Substitutions in a minibinder against a bacterial sensor histidine kinase

The target is a bacterial sensor histidine kinase, possibly just one domain of it: MQLDPHFLFNALNTISSQVERDPRLARNMIEHLGDLLRLSLETRNRQEVPLAEEMAFLDHYVAIQRIRFGANLQIEIRIAPEVKFVLVPCLIVQPLVENAIRHGISRRASGGAVTVTAVRVAERVVIRVVDDGVGLPPGWTLDNSQGLGLSVTRERIAGLHSEGGSRFTVTRRNGGGTEVEISLPLRWAGGETDDRPAL

The starting minibinder is: MRRDFTRRFTLTFTVRGRTFRFDFSRANADARSLDPLRALLKILGPEDLHEFLLALRVFIALLFLDDDDVDAARDDYERARRR

All structures and binding outcomes described here are computed predictions, not experimental measurements.

The first mutant is L41D/L65F. The binder's Leu41, in its first helix, packs against the target's Ile30 and Glu31 and makes a backbone hydrogen bond to target Arg27. Binder Leu65, just past the second helix, rests on the target's Pro5 and Phe9. Predicted affinity is much lower, and no reliable complex emerges. An aspartate beside a nonpolar side chain and a glutamate is a plausible culprit, although the bulkier phenylalanine may contribute. The starting sequence remains the working design.

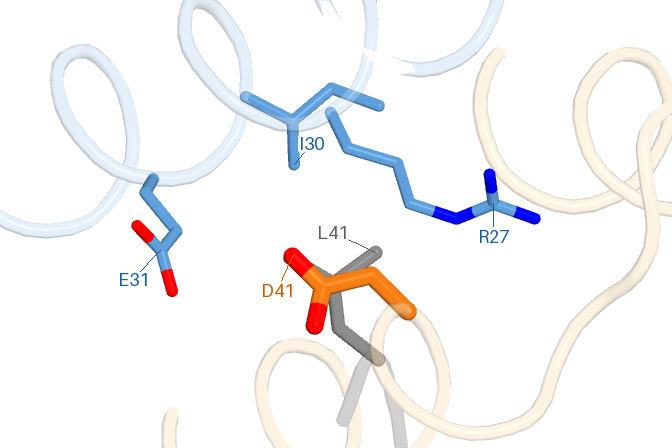
L41D is shown with target Arg27, Ile30 and Glu31, with the old side chain gray, the new one orange and the target's residues blue. These views use one predicted model apiece and draw its polar contacts as dashes; the text counts only contacts that most of the models share.

In L44F/R57S, the binder's Leu44 is a loop residue whose backbone hydrogen-bonds to target Arg27, while Arg57, on the second helix, lies against target Leu12. The mutant comes out far behind in the prediction, without a dependable pose. Serine lacks the long aliphatic stem with which arginine covers a leucine, and phenylalanine could disturb the loop, so either may be responsible.

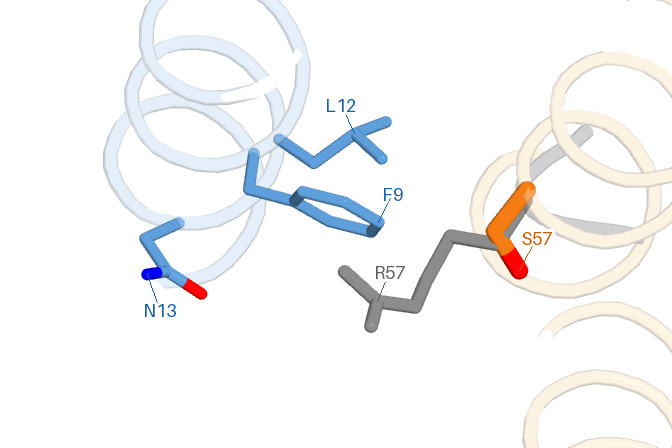
R57S is shown with target Phe9, Leu12 and Asn13.

D30N/L40A alters the binder's Asp30, a loop residue that grazes target Leu41, and Leu40, which sits in the first helix without a lasting target contact. Predicted affinity is higher, and this becomes the working design. Asn30 still only grazes the target and Ala40 stays out of contact, but binder Ile60 now reaches target Leu33 and binder Phe64 reaches target Leu41. Removing a charge near the interface or trimming the helix may let the binder settle differently, though the contacts do not establish a cause.

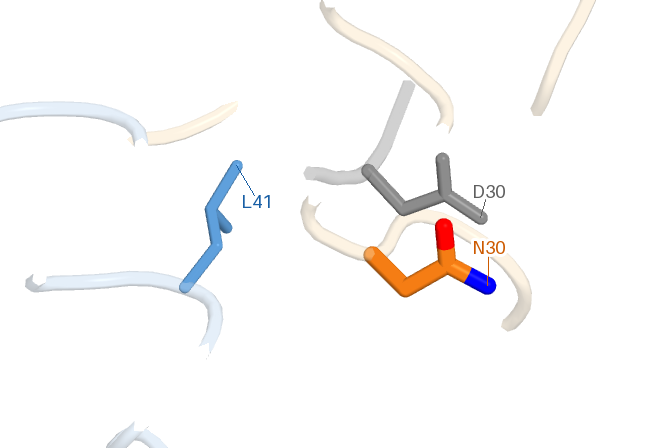
D30N is shown with target Leu41.

Next comes L34W/F64I. The binder's Leu34, in the first helix, packs on the target's Leu37, Arg38 and Leu41, and Phe64, at the end of the second, touches target Leu8, Leu37, Ser40 and Leu41. Predicted affinity is essentially unchanged, so the working design stays. Trp34 lies over the target's Gly34 and Arg38 and hydrogen-bonds to its Asp35, while Ile64 retains only Leu8. The indole's new interactions may offset the lost leucine packing.

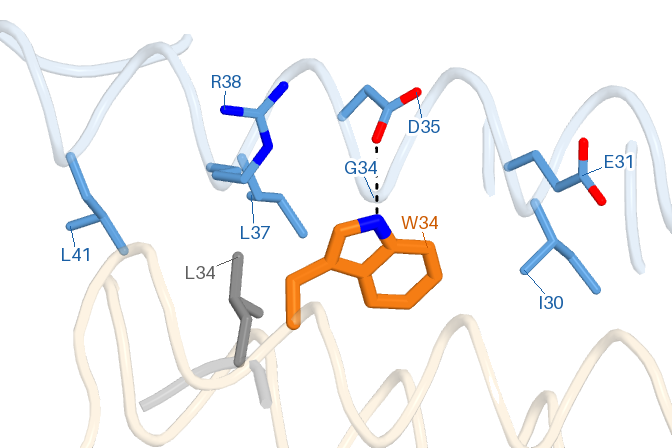
L34W is shown with target Ile30, Glu31, Gly34, Asp35, Leu37, Arg38 and Leu41.

R26D/L53S replaces the binder's Arg26, a loop residue that brushes target Arg44, and Leu53, which packs from the second helix onto the target's Ile15 and Ser16. This pair falls far behind in the prediction and yields no trustworthy pose. A small hydroxyl side chain would cover Ile15 poorly, although the charge reversal at 26 could also upset the binder's own structure.

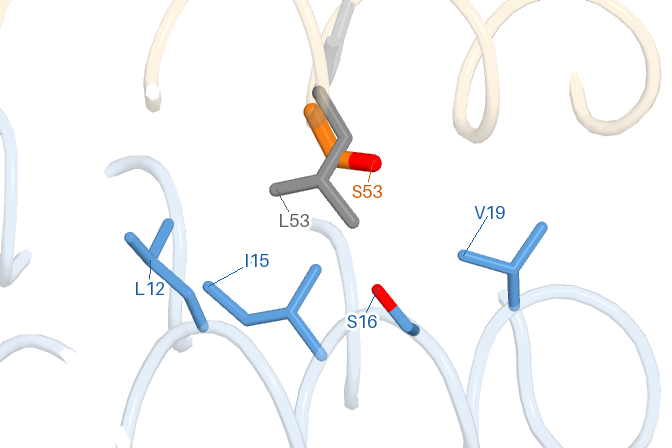
L53S is shown with target Leu12, Ile15, Ser16 and Val19.

In R3L/R38W, the binder's Arg3, near its N-terminus, has only a glancing contact with target Gln2. Binder Arg38, in the first helix, packs against the target's own Arg38 despite their shared charge. Predicted affinity is lower. Leu3 makes no persistent contact, Trp38 spreads across target Glu31, Gly34, Asp35 and Arg38, and binder Pro46 leaves target Pro23. Removing an apparent repulsion is evidently not enough here, perhaps because the flanking acidic residues make arginine a reasonable fit.

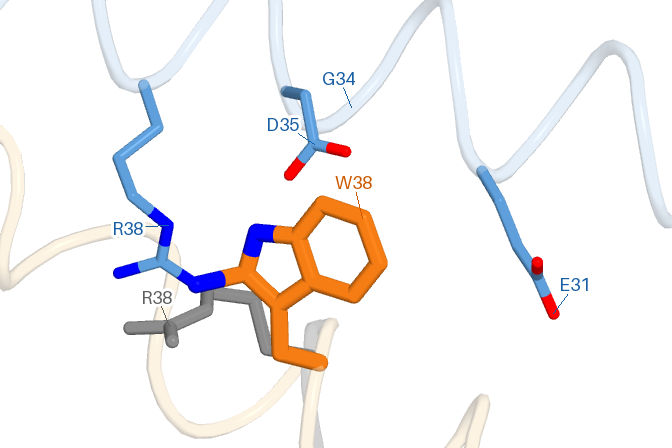
R38W is shown with target Glu31, Gly34, Asp35 and Arg38.

L53A/R57Y changes neighbors one turn apart on the binder's second helix, where Leu53 covers target Ile15 and Ser16 and Arg57 covers target Leu12. The prediction puts it far behind, with no well-defined complex. Alanine probably leaves a gap, and a rigid tyrosine ring may not follow the path of a flexible arginine.

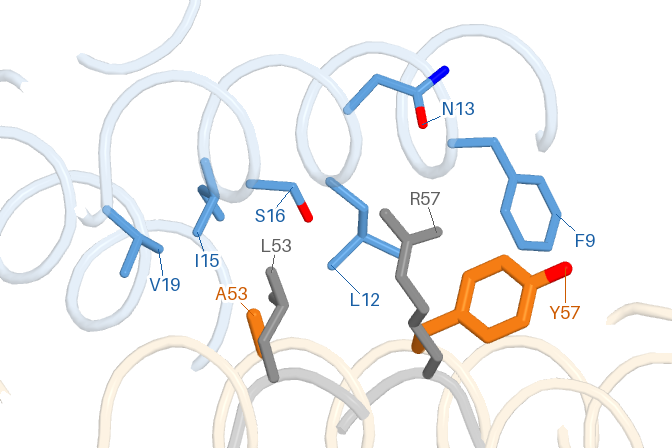
L53A and R57Y are shown with target Phe9, Leu12, Asn13, Ile15, Ser16 and Val19.

L56M/F64Y also lies on the second helix. The binder's Leu56 only skims the target's Ile30, Leu33 and Leu37, while Phe64 packs on target Leu8, Leu37, Ser40 and Leu41. Predicted affinity is much higher, and the mutant takes over as the working design. Met56 packs on target Leu12 and Leu33, and Tyr64 lies against target Gln2, Pro5 and Leu8 while hydrogen-bonding to Ser40. Elsewhere, the binder's Ala29 gains a backbone hydrogen bond to target Arg44, its Leu53 reaches Ile30, and its Ile60 reaches Phe9, although some packing is lost, including binder Leu34 on target Leu41. An unbranched methionine probably fills space that leucine could not, and the tyrosine hydroxyl may anchor the helix end, but the gain cannot be divided between them.

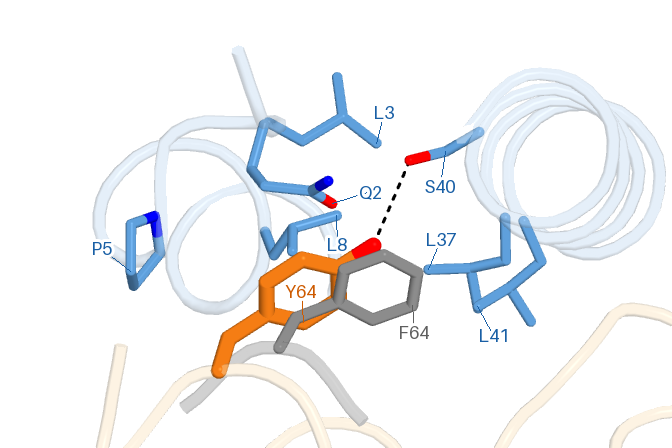
F64Y is shown with target Gln2, Leu3, Pro5, Leu8, Leu37, Ser40 and Leu41.

F52W/L65E replaces the binder's Phe52, which packs from the second helix on target Ile30, and Leu65, which covers target Pro5 and Phe9. Here predicted affinity is much lower. Trp52 keeps Ile30, Glu65 holds only Phe9, and binder Met56 shifts from target Leu33 to Leu37. A carboxylate is a poor partner for nonpolar rings, and the larger tryptophan may be displacing the nearby methionine.

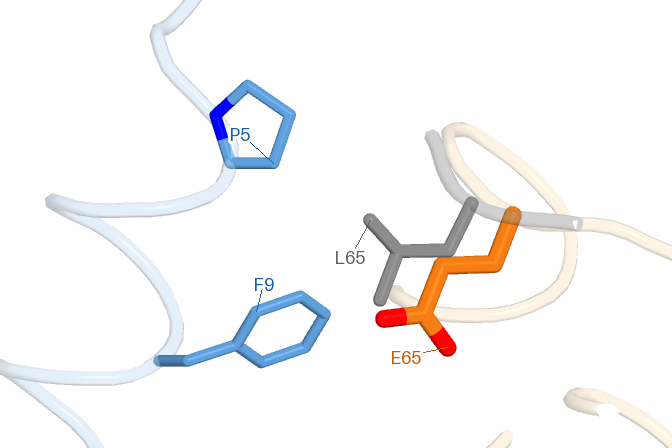
L65E is shown with target Pro5 and Phe9.

H50K/L65E pairs that same substitution over target Pro5 and Phe9 with a change at the binder's His50, which lightly touches target Val19 from early in the second helix. It comes out far behind in the prediction, and its placement on the target is uncertain. The glutamate is again suspect, but lysine's share is unknown.

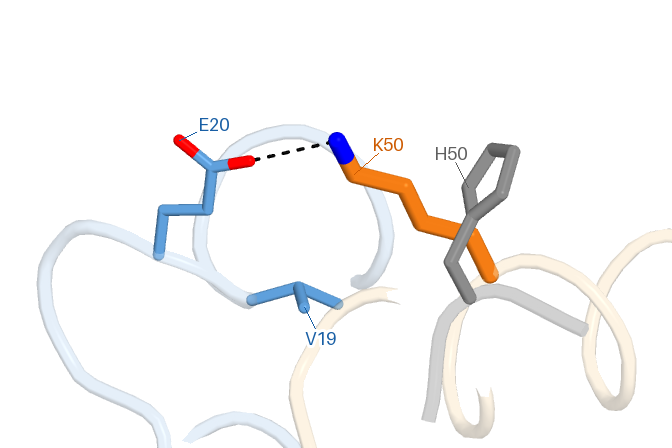
H50K is shown with target Val19 and Glu20.

In R38M/L65E, the binder gives up the arginine facing target Arg38 along with the leucine on target Pro5 and Phe9. Predicted affinity is lower. Met38 packs on the target's Ile30 and Gly34, Glu65 has no stable contact, and the binder's Ala29 and Ala31 lose target Arg44 and Glu42, respectively. The decline is milder than in the other Glu65 mutants, suggesting that the accompanying substitution matters too.

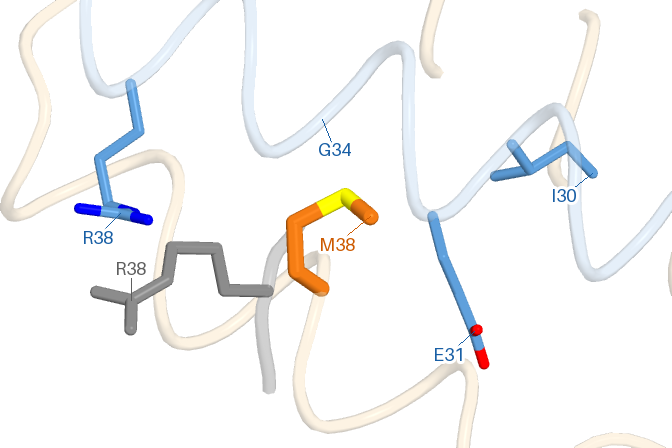
R38M is shown with target Ile30, Glu31, Gly34 and Arg38.

R57L/L63A targets the binder's Arg57, which in the working design both packs on target Leu12 and hydrogen-bonds to Asn13, and Leu63, which meets target Leu41 from late in the second helix. The mutant lands far behind in the prediction, with no credible pose. Leucine can supply nonpolar surface but no side-chain hydrogen bond, and alanine probably leaves target Leu41 less well covered.

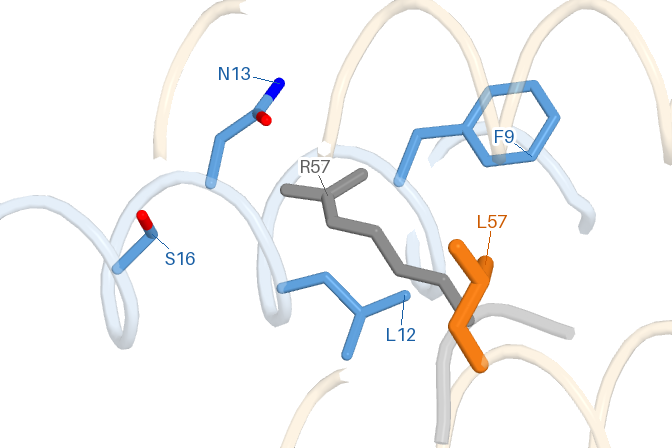
R57L is shown with target Phe9, Leu12, Asn13 and Ser16.

M1L/R26K changes the binder's Met1, which has no regular target contact, and Arg26, which just brushes target Arg44. Predicted affinity is much lower. Neither new side chain engages the target, yet binder Ala29, Ala31 and Leu34 lose target Arg44, Glu42 and Leu37, respectively. Arg26 may help organize the approach to the first helix, but the direct contacts do not explain so large an effect.

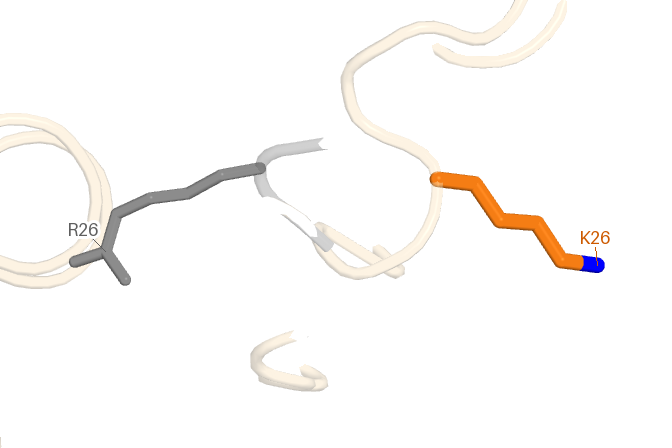
R26K is shown with the old binder laid onto the new pose, and no target residue is close enough to be drawn.

In L53R/R57V, the binder's Leu53 starts out against target Ile15, Ser16 and Ile30, and Arg57 against target Leu12 and Asn13. This combination is far behind in the prediction. Arg53 keeps Ile15 and Ser16 but loses Ile30, while Val57 keeps Leu12 without the hydrogen bond. The likely costs are a charge in a largely nonpolar site and a short, branched residue that cannot bond to Asn13 and is less suited to a helix.

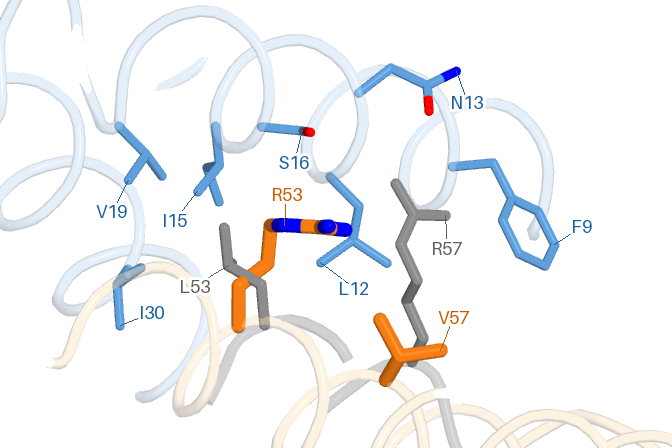
L53R and R57V are shown with target Phe9, Leu12, Asn13, Ile15, Ser16, Val19 and Ile30.

I60L/A61L alters adjacent residues of the binder's second helix. Ile60 nestles among the target's Leu8, Phe9, Leu12 and Leu37, whereas Ala61 makes no sustained contact. Predicted affinity is much lower. Leu60 keeps the same partners and Leu61 adds target Phe9, while binder Tyr64 loses target Gln2. The contacts offer little explanation, though altered branching or extra bulk could spoil a close fit.

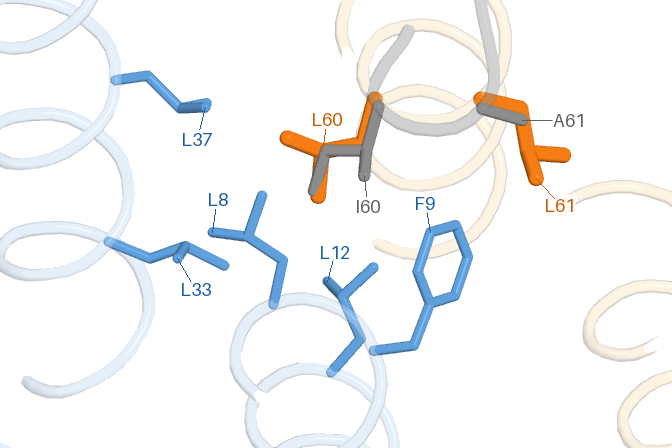
I60L and A61L are shown with target Leu8, Phe9, Leu12, Leu33 and Leu37.

M56F/L63F puts rings in place of the binder's Met56, which packs on target Leu12 and Leu33, and Leu63, which packs on target Leu41. The prediction leaves it far behind. Phe63 keeps Leu41, but Phe56 abandons Leu12 and lies against target Ile30, Leu33, Gly34 and Leu37. Binder Leu53 loses target Ile30 and binder Ile60 loses target Phe9, suggesting that the added bulk pushes the helix out of its seat.

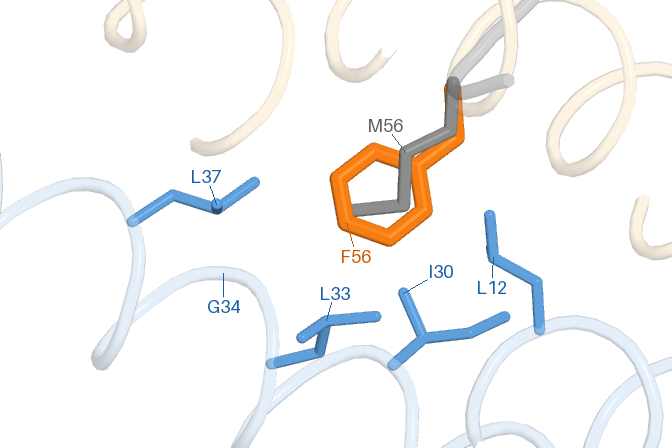
M56F is shown with target Leu12, Ile30, Leu33, Gly34 and Leu37.

L34A/L65F replaces the binder's Leu34, against target Leu37 and Arg38, and Leu65, against target Pro5 and Phe9. Predicted affinity is much lower. Phe65 retains its partners, but Ala34 loses touch and the pose shifts, bringing binder Phe24 onto target Gly34 and Leu37 and binder Phe9 onto target Leu41. Since a mutant carrying tryptophan at 34 was tolerated, lost bulk there is a reasonable explanation, though Phe65 is not cleared.

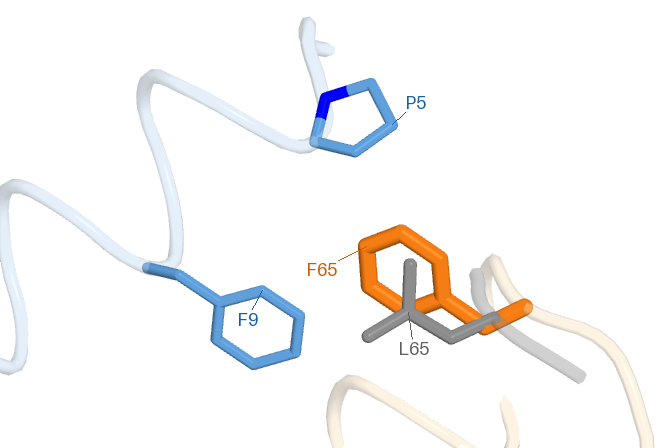
L65F is shown with target Pro5 and Phe9.

The best design overall carries D30N/L40A/L56M/F64Y, has a confidently modelled interface, and comes out far ahead of the start in the prediction: MRRDFTRRFTLTFTVRGRTFRFDFSRANANARSLDPLRAALKILGPEDLHEFLLAMRVFIALLYLDDDDVDAARDDYERARRR

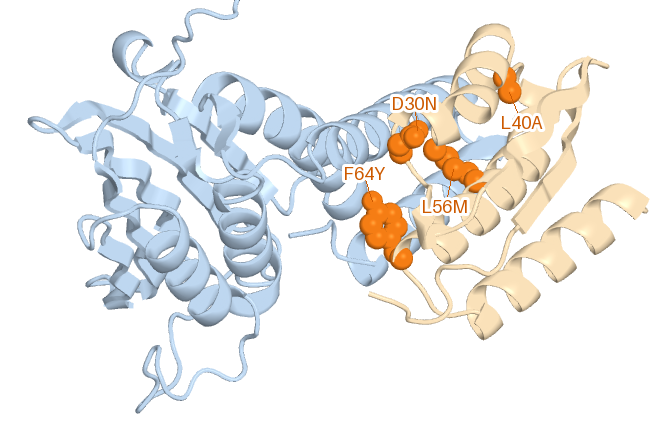
The final complex is shown with the target pale blue, the binder pale orange, and side chains that differ from the start as orange spheres.

The predictions favor a binder that lays closely fitting nonpolar side chains across the target's helices, with hydrogen bonds at the margins. On the binder's second helix, that means Phe52 and Leu53 toward target Ile30 and Ile15, a flexible Met56 on Leu12 and Leu33, Ile60 among Leu8, Phe9, Leu12 and Leu37, and Leu63 on Leu41. Binder Arg57 and Tyr64 each combine packing with a polar group, bonding to target Asn13 and Ser40, respectively, and binder Leu65 covers the target's Pro5 and Phe9. The first helix appears to need a substantial side chain at 34, a nonpolar one at 41 and arginine at 38, with backbone hydrogen bonds securing the target's Arg27 and Arg44.

Because substitutions came in pairs, these assignments are inferences. The predictions nevertheless argue against charge at binder positions 41, 53 and 65, against shrinking 34, 53 or 63, against replacing Arg57, and against extra bulk around 56, 61 and 63. They also suggest caution with outlying residues such as binder Arg26, and favor complementary shape over simply adding hydrophobic surface.